# Side-chain edits to a minibinder against a DUF4251 domain

The site on this DUF4251 domain-containing protein from Flavobacteriales is made largely of β-strands, where aromatic rings lie among acidic and basic side chains. A binder has to cover the rings without stranding the charges beside them, and its helices must hold each group at the right distance.

Target sequence: MFLTSCFSTRSVIDDNFLVDDSSYSIEGNYSITFYFPQPYGEMYADLEIYFEDNDIKSKVYWFDGEEYILIKINKTELIDNTVFIDLVDQEVGNVEMEVYFVDANSISGFYAGQFRLKGERIK

Starting binder, a 68-residue minibinder: SEEAKRLRDILVRIANKVGPEARKKLFDAFDEVYDKLGNIPVESLKEILAELLKNPKAREEYKKIISE

This is the structural model for those sequences.
Amino acid sequence: MFLTSCFSTRSVIDDNFLVDDSSYSIEGNYSITFYFPQPYGEMYADLEIYFEDNDIKSKVYWFDGEEYILIKINKTELIDNTVFIDLVDQEVGNVEMEVYFVDANSISGFYAGQFRLKGERIK
Amino acid sequence: SEEAKRLRDILVRIANKVGPEARKKLFDAFDEVYDKLGNIPVESLKEILAELLKNPKAREEYKKIISE
């Protein structure tokens, strides 16, 4: 039996995939790759998504080439199965990440409304 | 741009309602365009939308979204 018979995974994923045991949770840690134009190229961060008292929260640890640096987060929101993270980029100031959940282990998205990002769950 | 963000939101919402295969195709299309152009311009997002709307479920969901 395959997904075309649809255990109704669409409705579970669409409506309440974040918290139901019959679906996957978005909480966890993700290894992110950002795809910037040269000369920056590929850059990396770790993203943590968690819930605190039913409020979605996040932490972003930017890899500077030697160590991970915790980035200031202004706001984290979950709207229509997309996570929006307003953060303070050390180079350009306030930036928004758009995070889409491809499946239980993979994310896709955009940084600053323009630059592609992709990620994989670490845990 | 605001139009690009709106189109991305629409595309993702439609793909989420249609299902995992549609989501994979959408994100693959984002990657393909981005790898070639270094961004995803509005015109490319419109083309991706046109392809997605060949699916009847996608058309139904699109109609709901634009009626909001």

Nothing here is tested at the bench, and both the structures and the effects on binding are computed. Each mutant carries one edit and is compared with the template, meaning the best design up to that point.

## 1. Valine 18 to alanine

In the valine 18 to alanine variant, recognition of the target is predicted to be far poorer. Binder Val18, in helix 1, has no stable contact with the target, yet with alanine the complex cannot be placed with confidence. No lost contact accounts for this. The two missing methyl groups may help hold the binder's own helices together. The starting design remains the template.

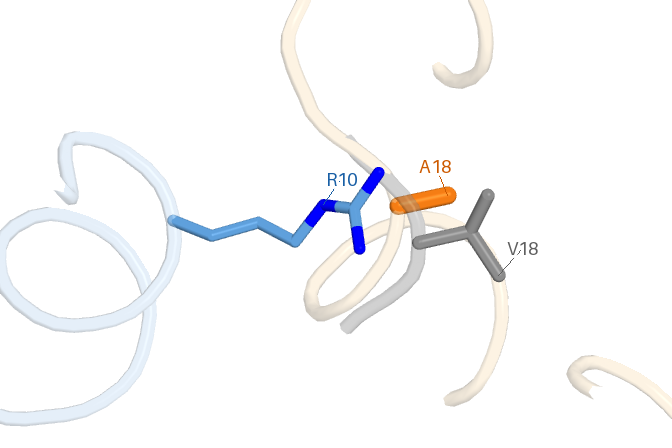
Valine 18 to alanine, overlaid on the template's pose near target Arg10, with the old side chain gray, the new one orange and target residues blue. Here and below, any dashes link polar atoms that lie close in one sampled model; the text counts only contacts that most of the models share.

## 2. Phenylalanine 30 to histidine

With phenylalanine 30 changed to histidine, interaction with the target is expected to be strongly disfavoured. Binder Phe30, in helix 2, rests against target Phe110 and Arg116, while the mutant has no reliable binding geometry. Histidine is smaller and more polar, and probably replaces a fitted hydrocarbon ring poorly. The edit is dropped.

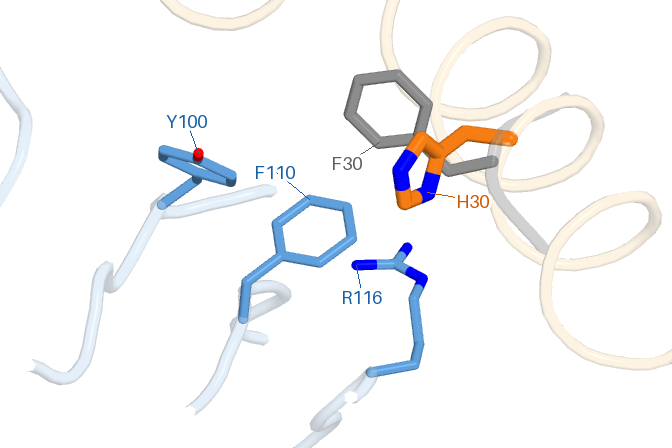
Phenylalanine 30 to histidine, overlaid on the template's pose with target Tyr100, Phe110 and Arg116.

## 3. Arginine 8 to phenylalanine

From what the model says, arginine 8 to phenylalanine likely diminishes binding greatly. From helix 1, binder Arg8 forms a salt bridge with target Glu98, lies against Phe110 and Gly113, and hydrogen bonds to the Gly113 backbone. The mutant's placement is uncertain. A phenyl ring offers neither charge nor hydrogen bond donors, which plausibly explains the loss. Arg8 stays.

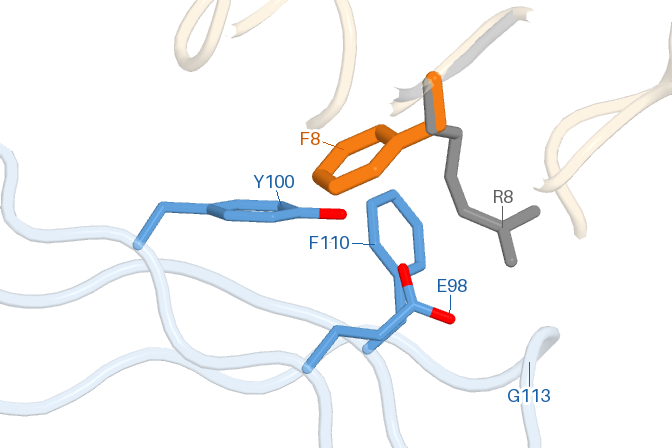
Arginine 8 to phenylalanine, overlaid on the template's pose with target Glu98, Tyr100, Phe110 and Gly113.

## 4. Leucine 11 to glutamate

The leucine 11 to glutamate variant is predicted to recognise the target better. Neither side chain makes a lasting target contact from this helix 1 position. The binder shifts, however, and its Arg13 comes to rest against target Asp80. The benefit may therefore be indirect, arising from how the helix sits. This mutant becomes the template.

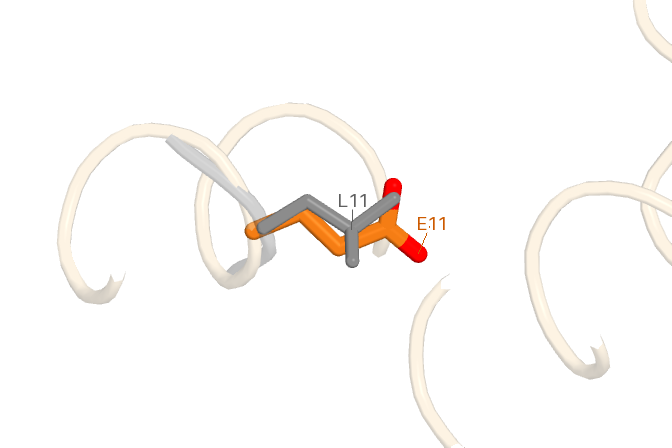
Leucine 11 to glutamate, with no target residue near enough to draw.

## 5. Arginine 8 to valine

Under the arginine 8 to valine edit, the modelled interaction is heavily disfavoured. Binder Val8 still touches target Phe110, but the salt bridge to Glu98 and the contacts with Gly113 disappear. The binder moves, and its Arg13 no longer lies against target Asp80. Taken with the phenylalanine mutant, this suggests that hydrophobic contact cannot replace arginine's reach and charge. The template is unchanged.

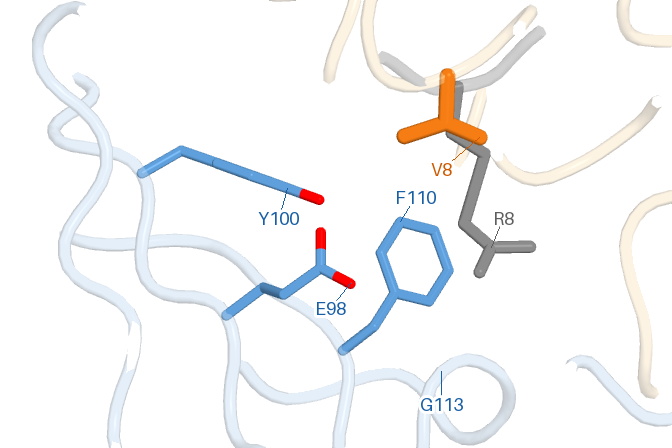
Arginine 8 to valine, with target Glu98, Tyr100, Phe110 and Gly113.

## 6. Isoleucine 40 to valine

By the model's account, isoleucine 40 to valine likely enhances binding. This binder loop residue leans on target Phe110 both before and after the edit, so the contacts do not explain the gain. Valine keeps the branched, nonpolar character with one carbon fewer and may fit more easily against the ring. Val40 joins Glu11 in the template.

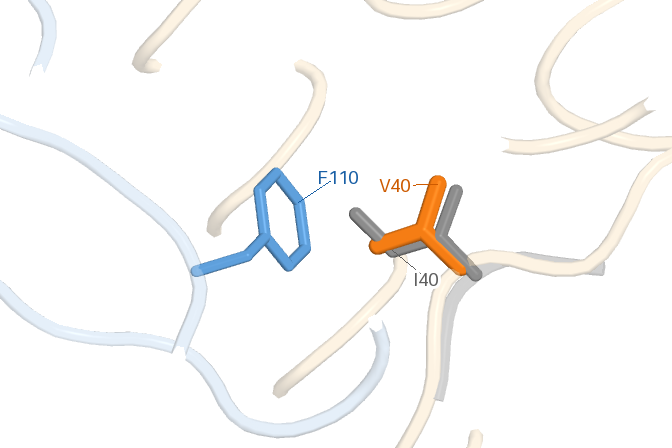
Isoleucine 40 to valine beside target Phe110, with the old binder overlaid on the new pose.

## 7. Phenylalanine 30 to tryptophan

In the phenylalanine 30 to tryptophan variant, predicted recognition is much poorer. Binder Trp30 keeps target Phe110 and Arg116 and also reaches Tyr100. The binder shifts, bringing its Lys5 onto target Phe84 and drawing its Arg8 off the surface of Gly113. Added contact evidently need not mean a better fit. Since the smaller histidine also fares badly, this spot seems matched to phenylalanine's size and shape. Phe30 is retained.

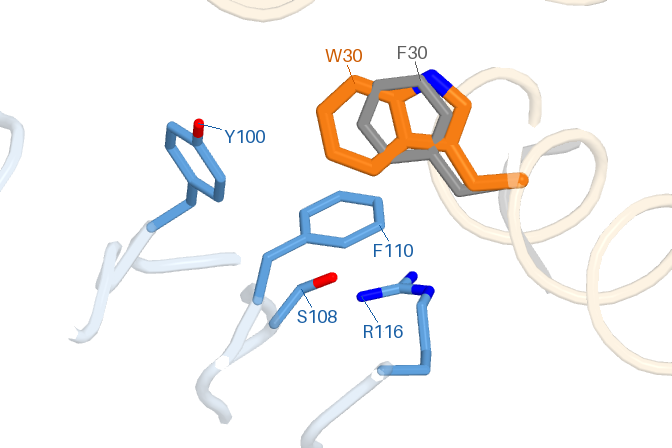
Phenylalanine 30 to tryptophan, with target Tyr100, Ser108, Phe110 and Arg116.

## 8. Alanine 22 to methionine

With alanine 22 changed to methionine, the interaction is expected to be essentially unaffected. Binder position 22, in helix 2, makes no persistent target contact with either residue. The longer, flexible side chain seems to find room but nothing useful to grip. The template keeps alanine.

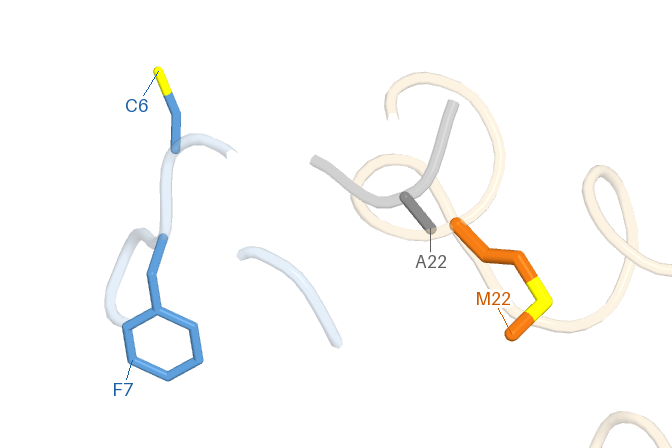
Alanine 22 to methionine, with target Cys6 and Phe7.

## 9. Valine 12 to isoleucine

The model indicates that valine 12 to isoleucine likely diminishes binding. Both residues sit against target Tyr100 from binder helix 1, but with isoleucine the binder shifts. The extra carbon gains no new partner and may crowd a contact that valine already fills. The edit is set aside.

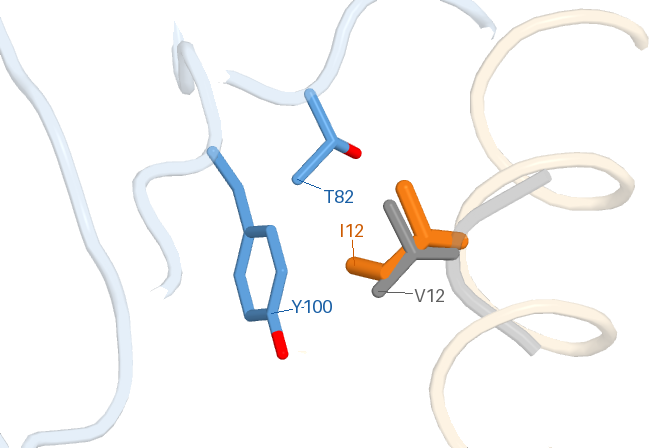
Valine 12 to isoleucine, with target Thr82 and Tyr100.

## 10. Aspartate 9 to isoleucine

In the aspartate 9 to isoleucine variant, computed recognition of the target is better. Binder Asp9, in helix 1, has no regular partner on the target, whereas Ile9 lies against target Phe84. The binder adjusts, and its Arg8 gives up the hydrogen bond to the target's Gly113 backbone. Covering an aromatic ring with hydrocarbon probably outweighs that loss, and removing a negative charge near an acidic surface may also help. Ile9 enters the template alongside Glu11 and Val40.

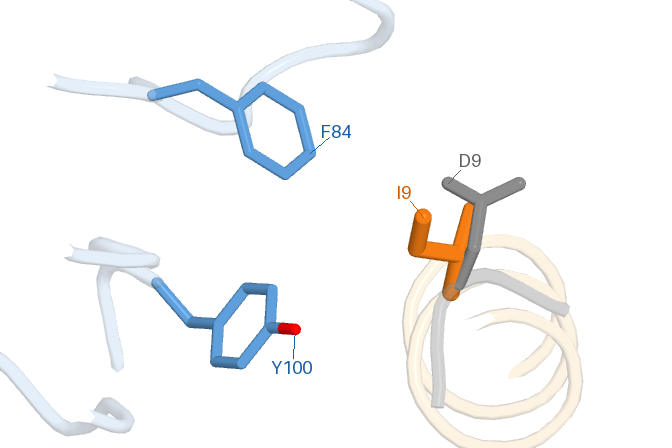
Aspartate 9 to isoleucine, with target Phe84 and Tyr100.

## 11. Lysine 64 to glutamate

Under the lysine 64 to glutamate edit, the predicted interaction is about the same. Binder position 64, in helix 4, does not engage the target with either charge, which probably explains the tolerance. The binder shifts and its Tyr34 picks up a hydrogen bond to the backbone of target Arg116, without clear benefit. The template stands.

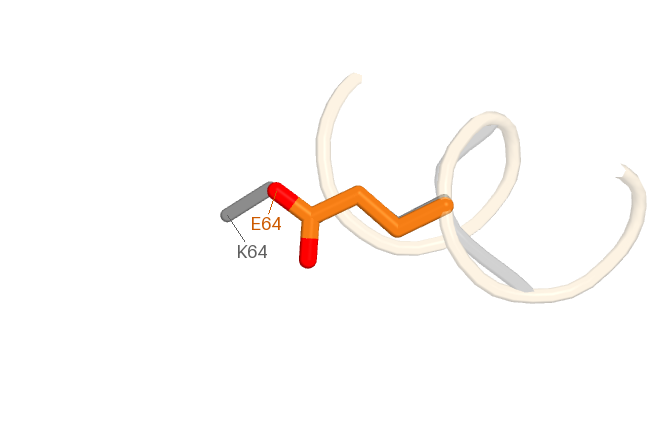
Lysine 64 to glutamate, with the old binder overlaid on the new pose and no target residue near enough to draw.

## 12. Phenylalanine 27 to leucine

According to the model, phenylalanine 27 to leucine likely weakens binding sharply. Binder Phe27, in helix 2, spans target Tyr100, Val102 and Ser108, and its backbone hydrogen bonds to Arg116. Leu27 retains only Tyr100, and the binder adopts a different pose. The broad, flat ring appears to set the binder's position across the strands in a way leucine cannot. Phe27 stays.

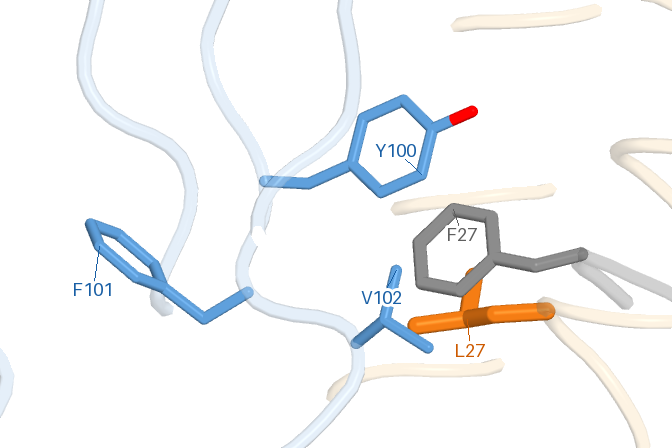
Phenylalanine 27 to leucine near target Tyr100, Phe101 and Val102, with the old binder overlaid on the new pose.

## 13. Lysine 36 to glutamate

The lysine 36 to glutamate variant is predicted to recognise the target far less well. Binder Lys36, in helix 2, has no consistent target contact, and Glu36 only grazes target Pro37. Elsewhere, binder Arg8 regains its hydrogen bond to the target's Gly113 backbone, and binder Asn39 forms one with target Gln114. These contacts leave the decline unexplained. The reversed charge might be repelled by the acid-rich target or unsettle the binder's own helix. The edit is not kept.

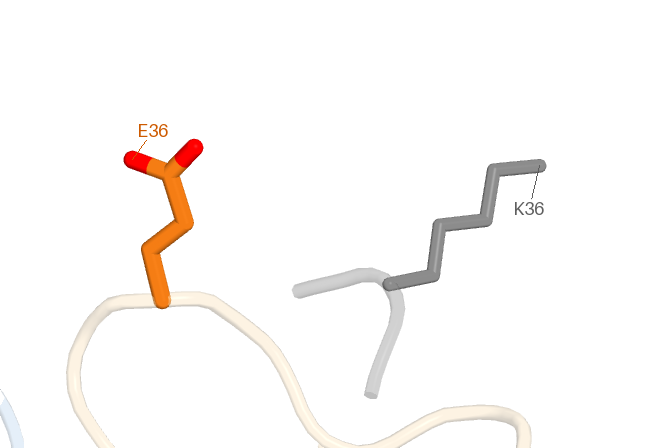
Lysine 36 to glutamate, with the old binder overlaid on the new pose and no target residue near enough to draw.

## 14. Aspartate 31 to glutamine

With aspartate 31 changed to glutamine, the interaction is expected to be strongly disfavoured. Binder Asp31, in helix 2, forms salt bridges with target Arg116 and Lys118. Gln31 touches both and hydrogen bonds to Arg116, but its amide is neutral. This basic patch appears to need a countercharge, for which a hydrogen bond is a poor substitute. The template keeps Asp31.

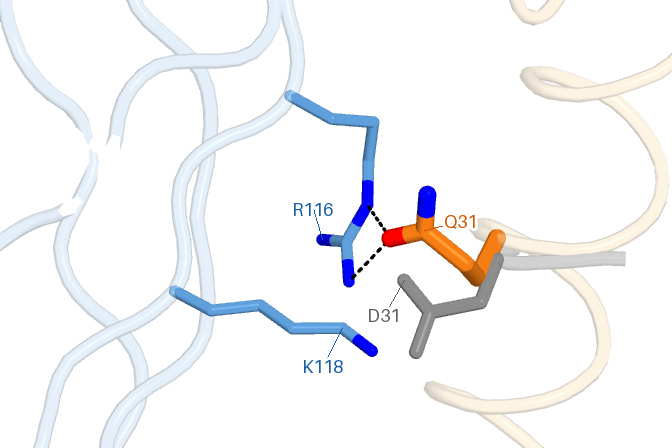
Aspartate 31 to glutamine, with target Arg116 and Lys118.

## 15. Arginine 13 to aspartate

From what the model says, arginine 13 to aspartate likely diminishes binding. Binder Arg13, in helix 1, lies against target Asp80 and forms a salt bridge with it. Asp13 loses that contact and may be repelled by the like charge. The binder shifts and its Arg8 recovers the hydrogen bond to the target's Gly113 backbone, apparently too little to compensate. Arg13 is retained.

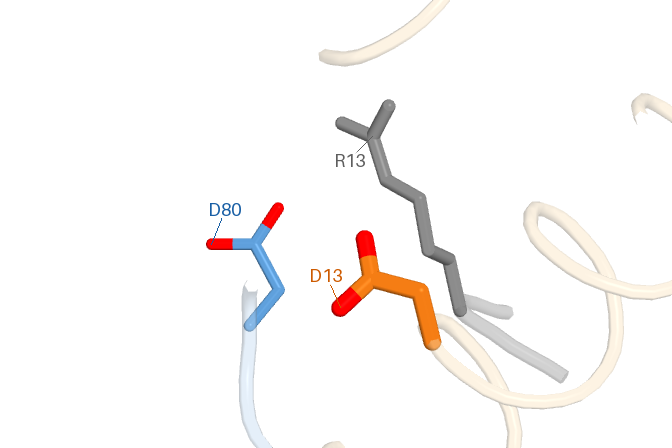
Arginine 13 to aspartate, with target Asp80.

## 16. Tyrosine 34 to tryptophan

In the tyrosine 34 to tryptophan variant, modelled recognition is far poorer. Binder Tyr34, in helix 2, nestles against target Tyr35, Phe115 and Arg116 and hydrogen bonds to the Tyr35 backbone. Trp34 keeps the same neighbours but loses that bond. The binder moves, restoring the hydrogen bond from its Arg8 to the target's Gly113 backbone. The site probably depends on a ring tipped with a well-placed hydroxyl, which the bulkier indole lacks. The template is unchanged.

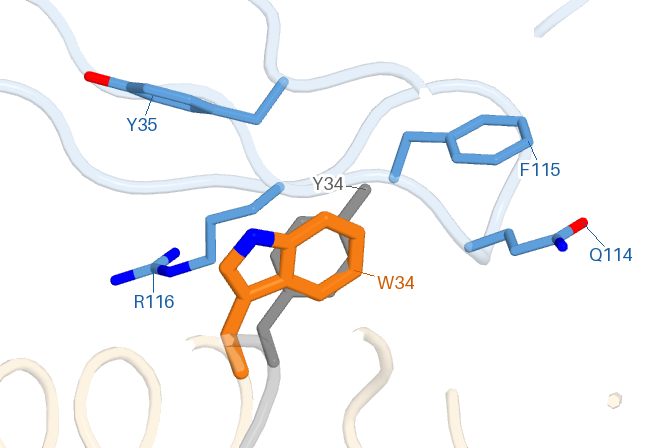
Tyrosine 34 to tryptophan, with target Tyr35, Gln114, Phe115 and Arg116.

## 17. Tyrosine 34 to aspartate

Under the tyrosine 34 to aspartate edit, interaction with the target is predicted to be greatly disfavoured. Binder Asp34 holds none of tyrosine's contacts. As the binder shifts, its Lys5 meets target Glu98, its Arg8 bonds to the target's Gly113 backbone, and its Gly38 forms a backbone-to-backbone hydrogen bond with target Arg116. These gains do not seem to replace the tyrosine. With the tryptophan result, this suggests that ring and hydrogen bond are needed together. The edit is dropped.

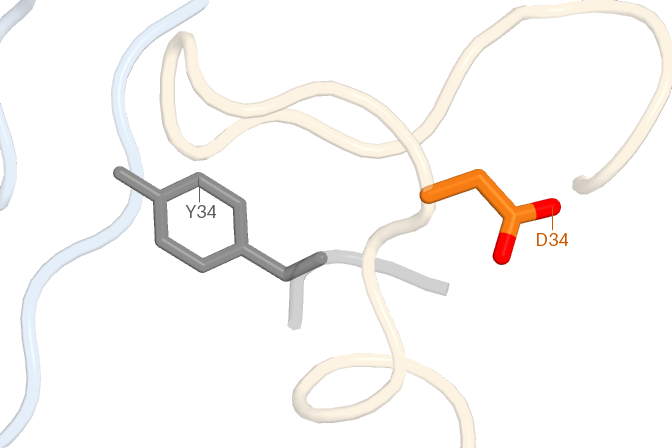
Tyrosine 34 to aspartate, with the old binder overlaid on the new pose and no target residue near enough to draw.

## The resulting design

The best design is mutant 10, which combines leucine 11 to glutamate, isoleucine 40 to valine and aspartate 9 to isoleucine. It is predicted to bind far better than the starting design, and its interface is modelled with confidence.

Final binder: SEEAKRLRIIEVRIANKVGPEARKKLFDAFDEVYDKLGNVPVESLKEILAELLKNPKAREEYKKIISE

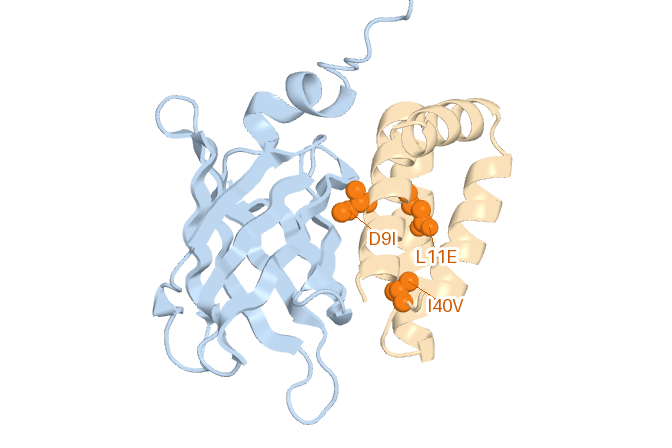
The whole final complex, with the target pale blue, the binder pale orange and the side chains that differ from the start as orange spheres.

## What this target wants from a binder

The predictions favour a closely fitted aromatic face on binder helix 2: Phe27 across target Tyr100, Val102 and Ser108, Phe30 against Phe110 and Arg116, and Tyr34 against Tyr35 and Phe115 with its hydrogen bond intact. Around it they favour aliphatic side chains on the target's rings, with binder Ile9 on Phe84, Val12 on Tyr100 and Val40 on Phe110.

They also favour complementary charges, pairing binder Arg8 with target Glu98, Arg13 with Asp80, and Asp31 with Arg116 and Lys118. Binder Lys5 pairs with target Glu96 and binder Arg23 bonds to the target's Val102 backbone, although neither is tested by an edit.

The changes to avoid, on these predictions, are resizing the binder's interface rings, choosing isoleucine over valine at positions 12 and 40, and neutralising or reversing the paired charges. Binder positions without direct contacts also need care. Positions 22 and 64 tolerate the edits tried, but the predictions favour glutamate over leucine at position 11, and keeping Val18 and Lys36.